Student: The target is a DUF1433 domain-containing protein from Bacillus.

Target sequence: MKLESDKKERVKDKEQFLVIEAREHMEQYIKEGYKSIEQIDFSSEYDIDPTGGVEVRGYLNNDRDKKFSGIYDPTNKKIGVALVDAKEK

Starting minibinder: NNIRVDISPEAKEKVRRFYEAFGREEFEKIVKIVKEAMDDDGVSIEKLKALADELERKNPGIDISVKEVVYVLKVLALLIRVLSIDEIEELLQ

Folding the sequences together gives this model.
């Protein structure tokens, strides 16, 4: 019986879903709020705090000097805080 | 570098409650600790959890869960990358 292995797989699946959700909201947030966004590349790195808040990071327009970071709030389904190196609309 | 800071009303309220619970002097000390723990990639979640546990232990009367303290410290770690402490305090008004 692999109950412990199945539990670990379910936790991993939930974490991956949450990260995907966070990245999707962050992408929409950036595209809706900022000028001249042609491409958004997410870093593979993320963290999840005990409230479920997900920090995601990356760069814009194939420019490693144009960075963004944001924390997704899954309870409210919105970006809680964002730093985006681009001009606001 | 024209990095803009956006913060939701919900996140701002949590940071404001944290600021009010500790007061200006202690808040500023906490921000300095987070800033000293920061590297190029921010502050690791493990370090933020450890700091949150210490803050709860030293301040047993605060009305903020340890989980929410970790979240607030994480928000602060992001904000201090581009804002001074005075700018953060102004943002919370």
């Amino acid at each position: 019986m692999k109950l412990e292995s199945d539990k670990k797989e379910r936790v991993k699946d939930k974490e991956q879903f949450l990260v995907i959700e966070a990245r999707e909201h962050m992408e929409q947030y950036i595209k809706e709020g900022y000028k001249s966004i042609e491409q958004i590349d997410f870093s593979s790195e993320y963290d999840i705090d005990p409230t479920g808040g997900v920090e995601v990071r990356g760069y814009l327009n194939n420019d490693r000097d144009k960075k963004f970071s944001g924390i997704y709030d899954p309870t409210n389904k919105k970006i809680g805080v964002a730093l985006v190196d681009a001009k606001e609309k | 570098n024209n990095i803009r800071v956006d913060i939701s009303p919900e996140a701002k309220e949590k940071v404001r409650r944290f600021y009010e619970a500790f007061g200006r002097e202690e808040f500023e000390k906490i921000v300095k600790i987070v800033k000293e723990a920061m590297d190029d990639d921010g502050v690791s979640i493990e370090k933020l959890k450890a700091l949150a546990d210490e803050l709860e232990r030293k301040n047993p009367g605060i009305d903020i869960s340890v989980k929410e303290v970790v979240y607030v410290l994480k928000v602060l770690a992001l904000l201090i990358r581009v804002l001074s402490i005075d700018e953060i305090e102004e943002l919370l008004q």

All structures and effects on binding discussed here are computed, not measured.

What happens when the first candidate combines I3L, in a loop near the binder's N-terminus, with K74N, in its fourth helix?

Tutor: It ranks about the same, so the starting sequence remains the working design. Ile3 rests against the target's Leu83 and Asp85, and leucine keeps only Asp85. Lys74 forms a salt bridge with the target's Asp49 and a hydrogen bond to its Gly53 backbone. The shorter, neutral asparagine gives up both, but hydrogen-bonds to the target's Glu55 and stays against Ile71, which may compensate.

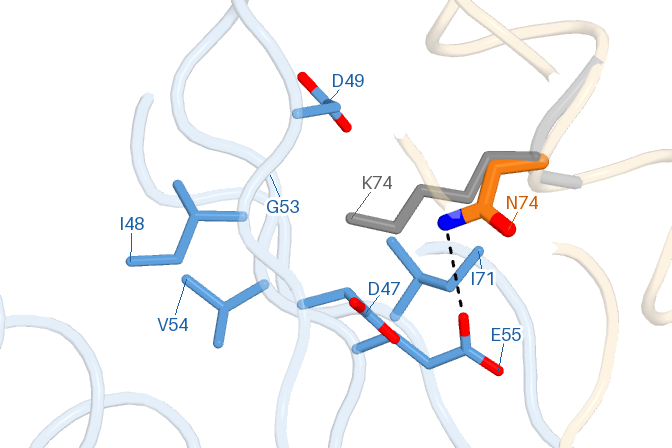
K74N, with the old side chain in gray, the new one in orange, and target residues including Asp49, Gly53, Glu55 and Ile71 in blue. Throughout, dashed lines are the polar contacts of just the one model drawn; the text goes by what most predictions agree on, which may be fewer bonds.

Student: What about R4M in the binder's first strand, together with L78R in helix 4?

Tutor: The modelled interface is no better or worse. Methionine still touches the target's Glu88 but cannot form Arg4's salt bridge to it. Leu78 lies against the target's Ser69, Gly70, Ile71 and Leu83. Arginine keeps the last two, reaches Val81 and pairs with Glu55. One salt bridge may be offsetting the loss of another.

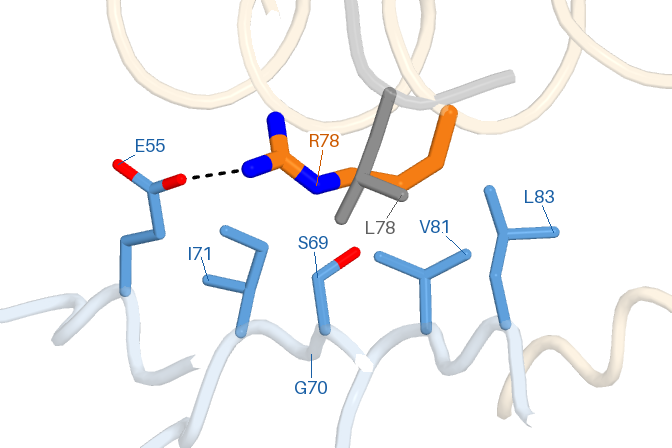
L78R with target residues Glu55, Ile71, Val81 and Leu83.

Student: How does I3V fare alone?

Tutor: It makes no appreciable difference. The smaller valine keeps the target's Asp85 and loses Leu83, while a backbone hydrogen bond appears between binder Arg4 and target Val84.

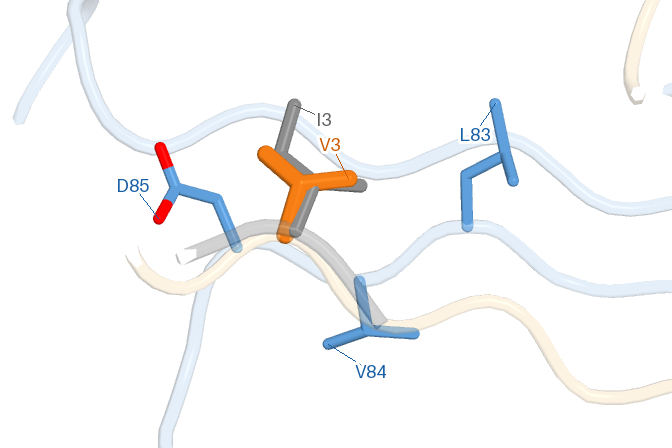
I3V beside target residues Leu83, Val84 and Asp85.

Student: And E90R, a charge reversal in helix 5?

Tutor: The ranking holds steady. Neither side chain has a lasting contact with the target, which probably explains why the charge matters so little.

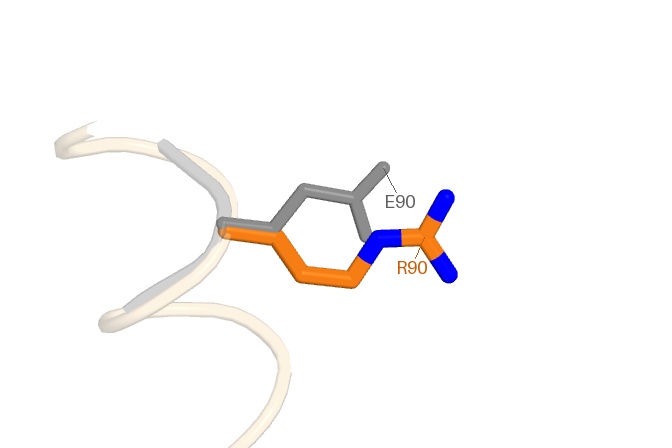
E90R, with no target residue close enough to be drawn.

Student: What does I45L do in helix 3?

Tutor: This mutation is expected to help, and it enters the working design. Ile45 touches the target's Asp49, and leucine keeps that contact while extending to Asp47. The two side chains are the same size, but leucine branches farther from the backbone and generally suits helices better. The gain may therefore come from a closer fit against this target strand, a steadier helix, or both.

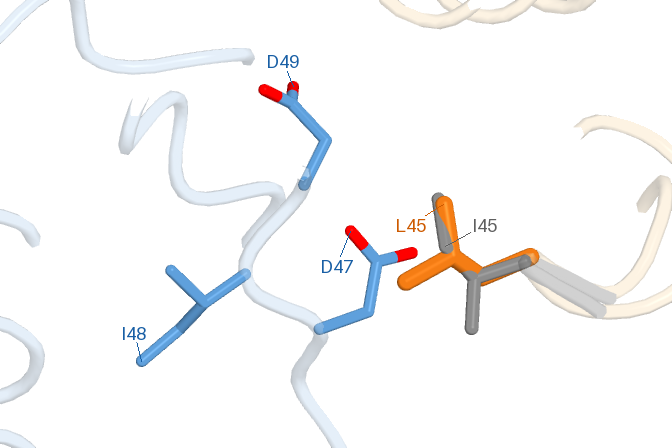
I45L with target residues Asp47, Ile48 and Asp49.

Student: Suppose helix 4 now takes both K74S and L78Q.

Tutor: That candidate ranks level with the working design and is not kept. Lys74 now forms salt bridges with the target's Asp47 and Asp49, whereas serine only grazes Ile71. At binder position 78, glutamine trades leucine's nonpolar contacts with the target's Ser69 and Gly70 for hydrogen bonds to Glu55 and Ser69, while touching Ile71 and Val81. This mixed patch seems to accept either chemistry.

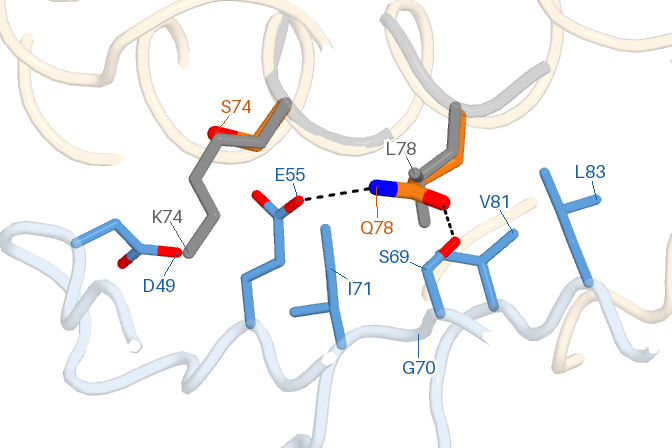
K74S and L78Q with target residues including Asp49, Glu55, Ser69 and Ile71.

Student: What comes of Y19K in helix 1?

Tutor: It is expected neither to help nor to hurt. An aromatic ring gives way to a flexible, charged side chain, but neither one engages the target consistently.

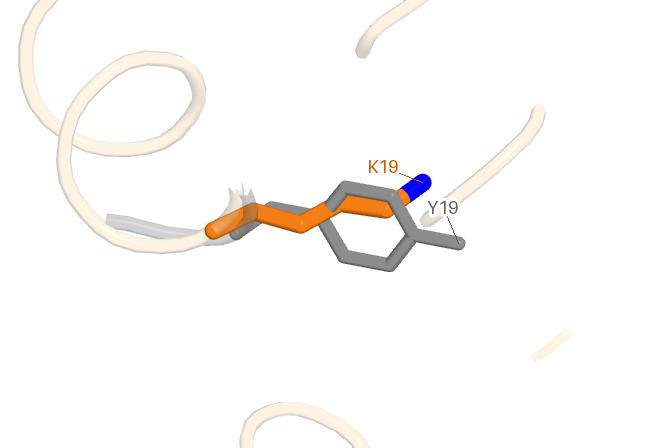
Y19K, with no target residue within drawing range.

Student: How does I3V do with Leu45 in place?

Tutor: Again the ranking hardly moves. Valine lets go of the target's Leu83 and stays against Asp85. Leucine at this position loses the same contact, so Ile3's hold on Leu83 looks dispensable.

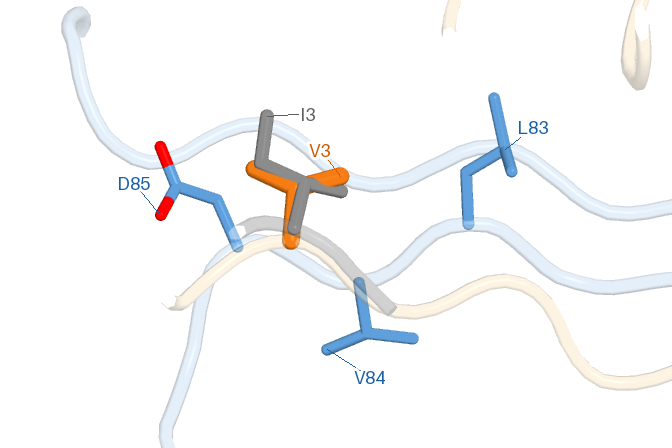
I3V and the target's Leu83, Val84 and Asp85.

Student: What about R4N and D6F together in the first strand?

Tutor: The modelled interface improves, and both mutations join Leu45 in the working design. Just before the change, Arg4 only leans on the target's Glu88. Asparagine keeps that contact, adds Tyr34, and hydrogen-bonds to the Ala86 backbone, while its own backbone pairs with the target's Val84.

Binder Asp6 hydrogen-bonds to the target's Tyr29 but places a negative charge near Glu88. Phenylalanine gives up that hydrogen bond, removes the like-charge pairing, and lays its ring against the target's Tyr29 and Ile79. The backbone bond to Ala82 remains. Better nonpolar packing, less repulsion and longer strand pairing could all contribute, but neither mutation appears alone, so the credit stays with the pair.

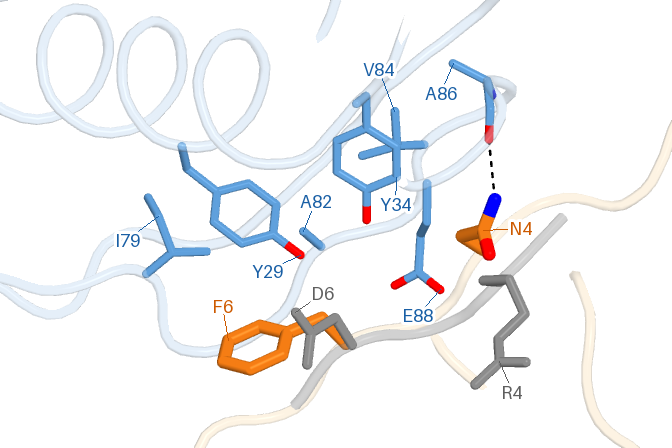
R4N and D6F with target residues including Tyr29, Tyr34, Ile79, Val84 and Glu88.

Student: And if that asparagine changes in turn, with N4F?

Tutor: The candidate ranks about the same, so Asn4 stays. Phenylalanine retains the target's Tyr34 and Glu88 and the backbone pairing with Val84, but drops the hydrogen bond to Ala86, which suggests that bond is not essential. Binder Glu10 also stops resting against target Lys78.

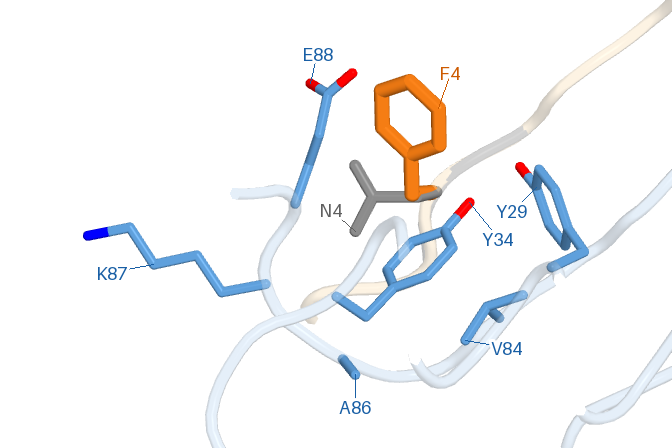
N4F among target residues Tyr34, Val84, Ala86 and Glu88.

Student: What does K74S do by itself?

Tutor: It leaves the ranking essentially unchanged. Serine loses the salt bridges to the target's Asp47 and Asp49 and the hydrogen bond to Gly53, and merely brushes Ile71. Elsewhere, binder Leu78 gains target Glu55, and binder Ile7 loses target Val81. The contacts do not explain why this costs so little. One possibility is that exposed salt bridges yield little net benefit, because water also satisfies those charges.

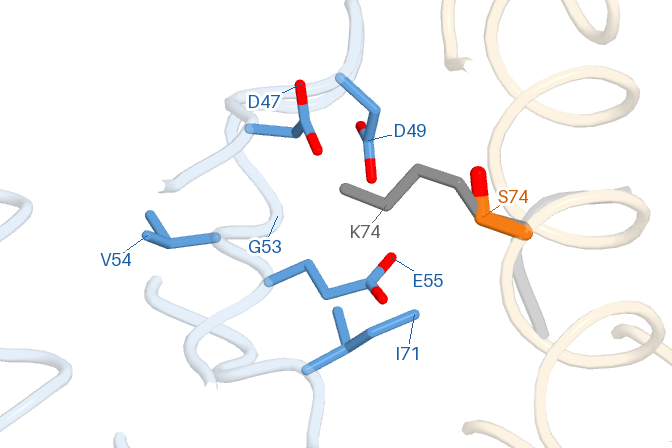
K74S with target residues including Asp47, Asp49, Gly53 and Ile71.

Student: How about N4K paired with K74H?

Tutor: No net change is expected, and neither is carried forward. Lys4, like phenylalanine, keeps the target's Tyr34, Glu88 and Val84 but loses the Ala86 bond. His74 replaces lysine's salt bridges and Gly53 bond with hydrogen bonds to the target's Asp49 and Glu55. Other contacts shift both ways: binder Leu45 gains target Ile48, for example, while binder Leu78 exchanges target Leu83 for Glu55.

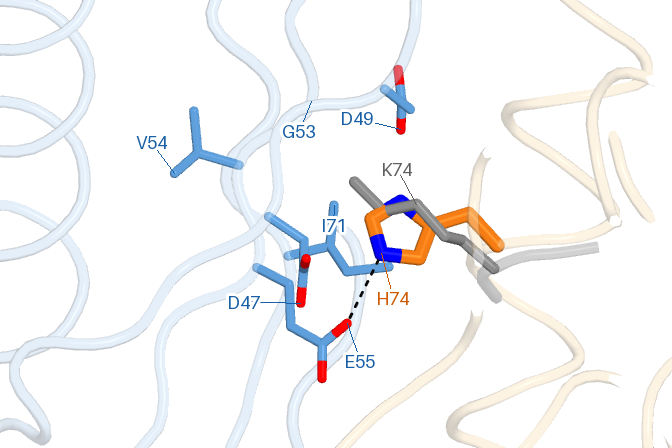
K74H with target residues including Asp47, Asp49, Glu55 and Ile71.

Student: What is the prediction for V70R, in helix 4?

Tutor: The modelled interface deteriorates sharply, and the working design keeps valine. Val70 sits against Pro50 in a target loop, a compact nonpolar side chain meeting a nonpolar ring. Arginine loses that contact, although it gains a salt bridge to the target's Asp49 and a hydrogen bond to Thr51.

Distant contacts change too. Binder Glu10 no longer lies against the target's Asn76 and Lys78, and binder Lys14 forms a salt bridge with target Asp73. A plausible reading is that the long, charged side chain fits poorly beside the proline and shifts the binder, at a cost the new polar bonds cannot repay.

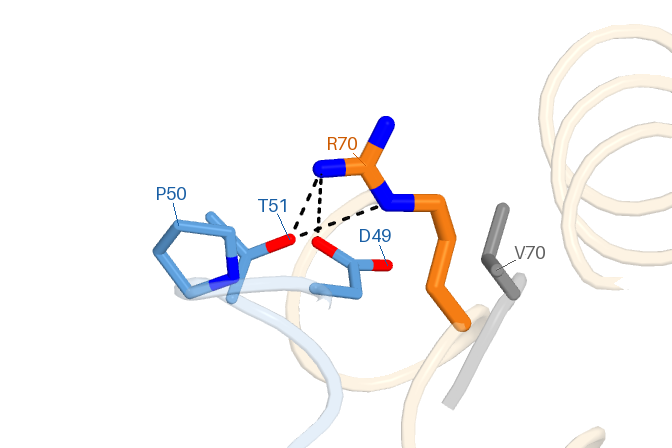
V70R with target residues Asp49, Pro50 and Thr51.

Student: And P9E, at the start of helix 1?

Tutor: It ranks on a par with the working design. Proline only skims the target's Lys78, and glutamate, despite its complementary charge, finds no stable partner there.

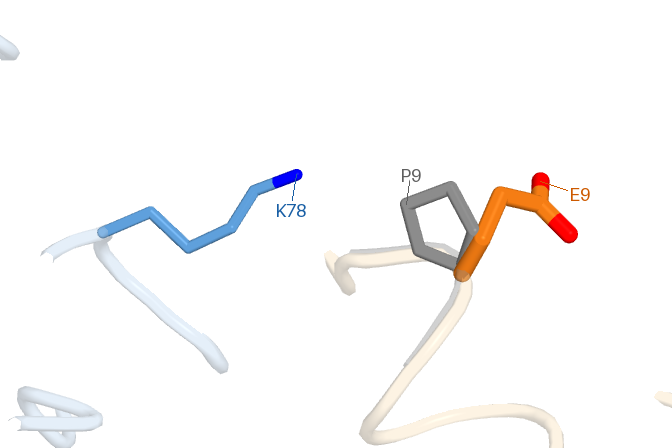
P9E near the target's Lys78.

Student: What happens with R81N in helix 4?

Tutor: The outcome is neutral. Binder Arg81 touches the target's Leu83 but sits near the positive charge of its Arg57. Asparagine removes both interactions, and the binder's Val5, Ile7 and Glu10 also lose some packing. Relief of repulsion may balance those losses.

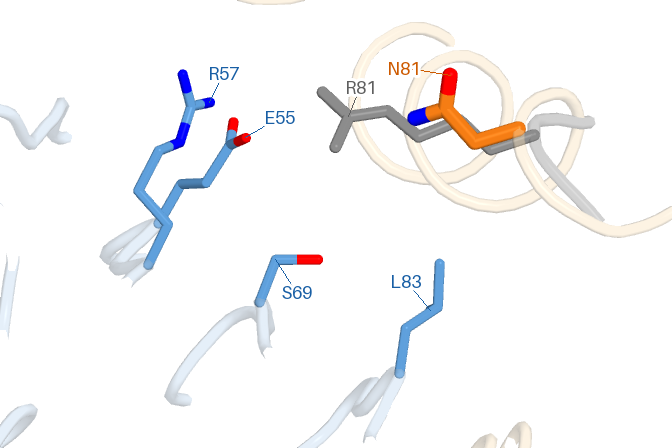
R81N with target residues Glu55, Arg57, Ser69 and Leu83.

Student: And R81K at the same position?

Tutor: This too ranks about the same, so arginine stays. Lysine keeps the target's Leu83 without crowding Arg57, although binder Asp41 now approaches the like charge of target Glu45. With all three side chains ranking alike, the position probably contributes little.

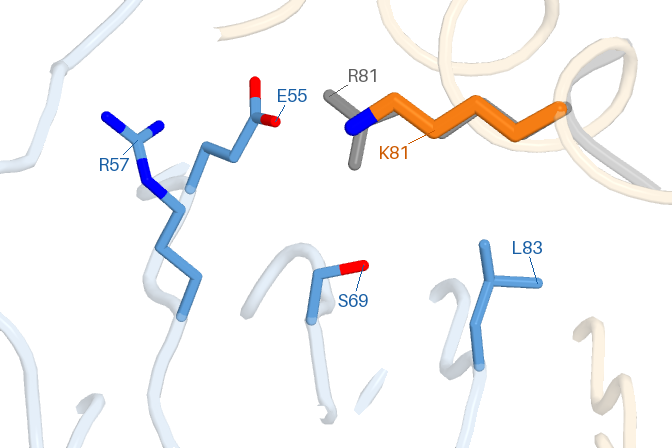
R81K beside the target's Glu55, Arg57, Ser69 and Leu83.

Student: Which design is best overall?

Tutor: The one carrying I45L, R4N and D6F. It ranks far better than the start, and its interface is predicted with confidence.

Final sequence: NNINVFISPEAKEKVRRFYEAFGREEFEKIVKIVKEAMDDDGVSLEKLKALADELERKNPGIDISVKEVVYVLKVLALLIRVLSIDEIEELLQ

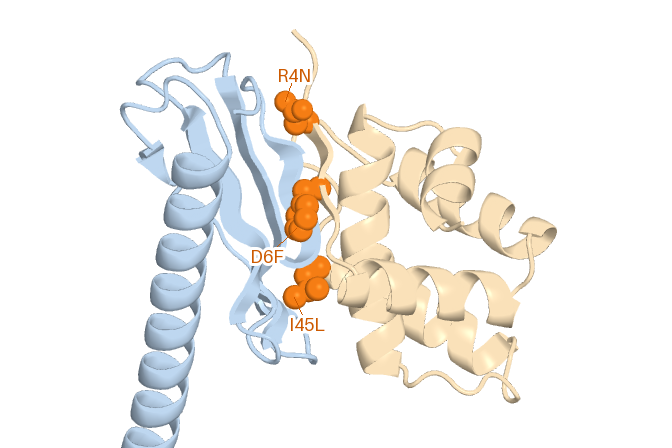
The final complex, with the target in pale blue, the binder in pale orange and the side chains that differ from the start as orange spheres.

Student: So what does this target want from a binder?

Tutor: The predictions favor backbone pairing along the target's strand, with binder positions 4, 6 and 8 bonded to its Val84, Ala82 and Gly80. They favor Asn4 together with an aromatic Phe6 against the target's Tyr29 and Ile79, although with Phe6 present, position 4 accepts phenylalanine or lysine equally well.

On the helices, they prefer leucine to isoleucine at position 45, against the target's Asp47 and Asp49, and a small nonpolar valine at position 70, against Pro50. Binder positions 74 and 78 cover the area around the target's Ile71 but tolerate varied side chains, and the mutations at positions 3, 9, 19, 81 and 90 change little.

The clearest thing to avoid is a bulky, charged arginine at position 70, and an acidic residue at position 6, near the target's Glu88, may also be unfavorable. Overall, predicted binding seems to depend more on close fit than on salt bridges.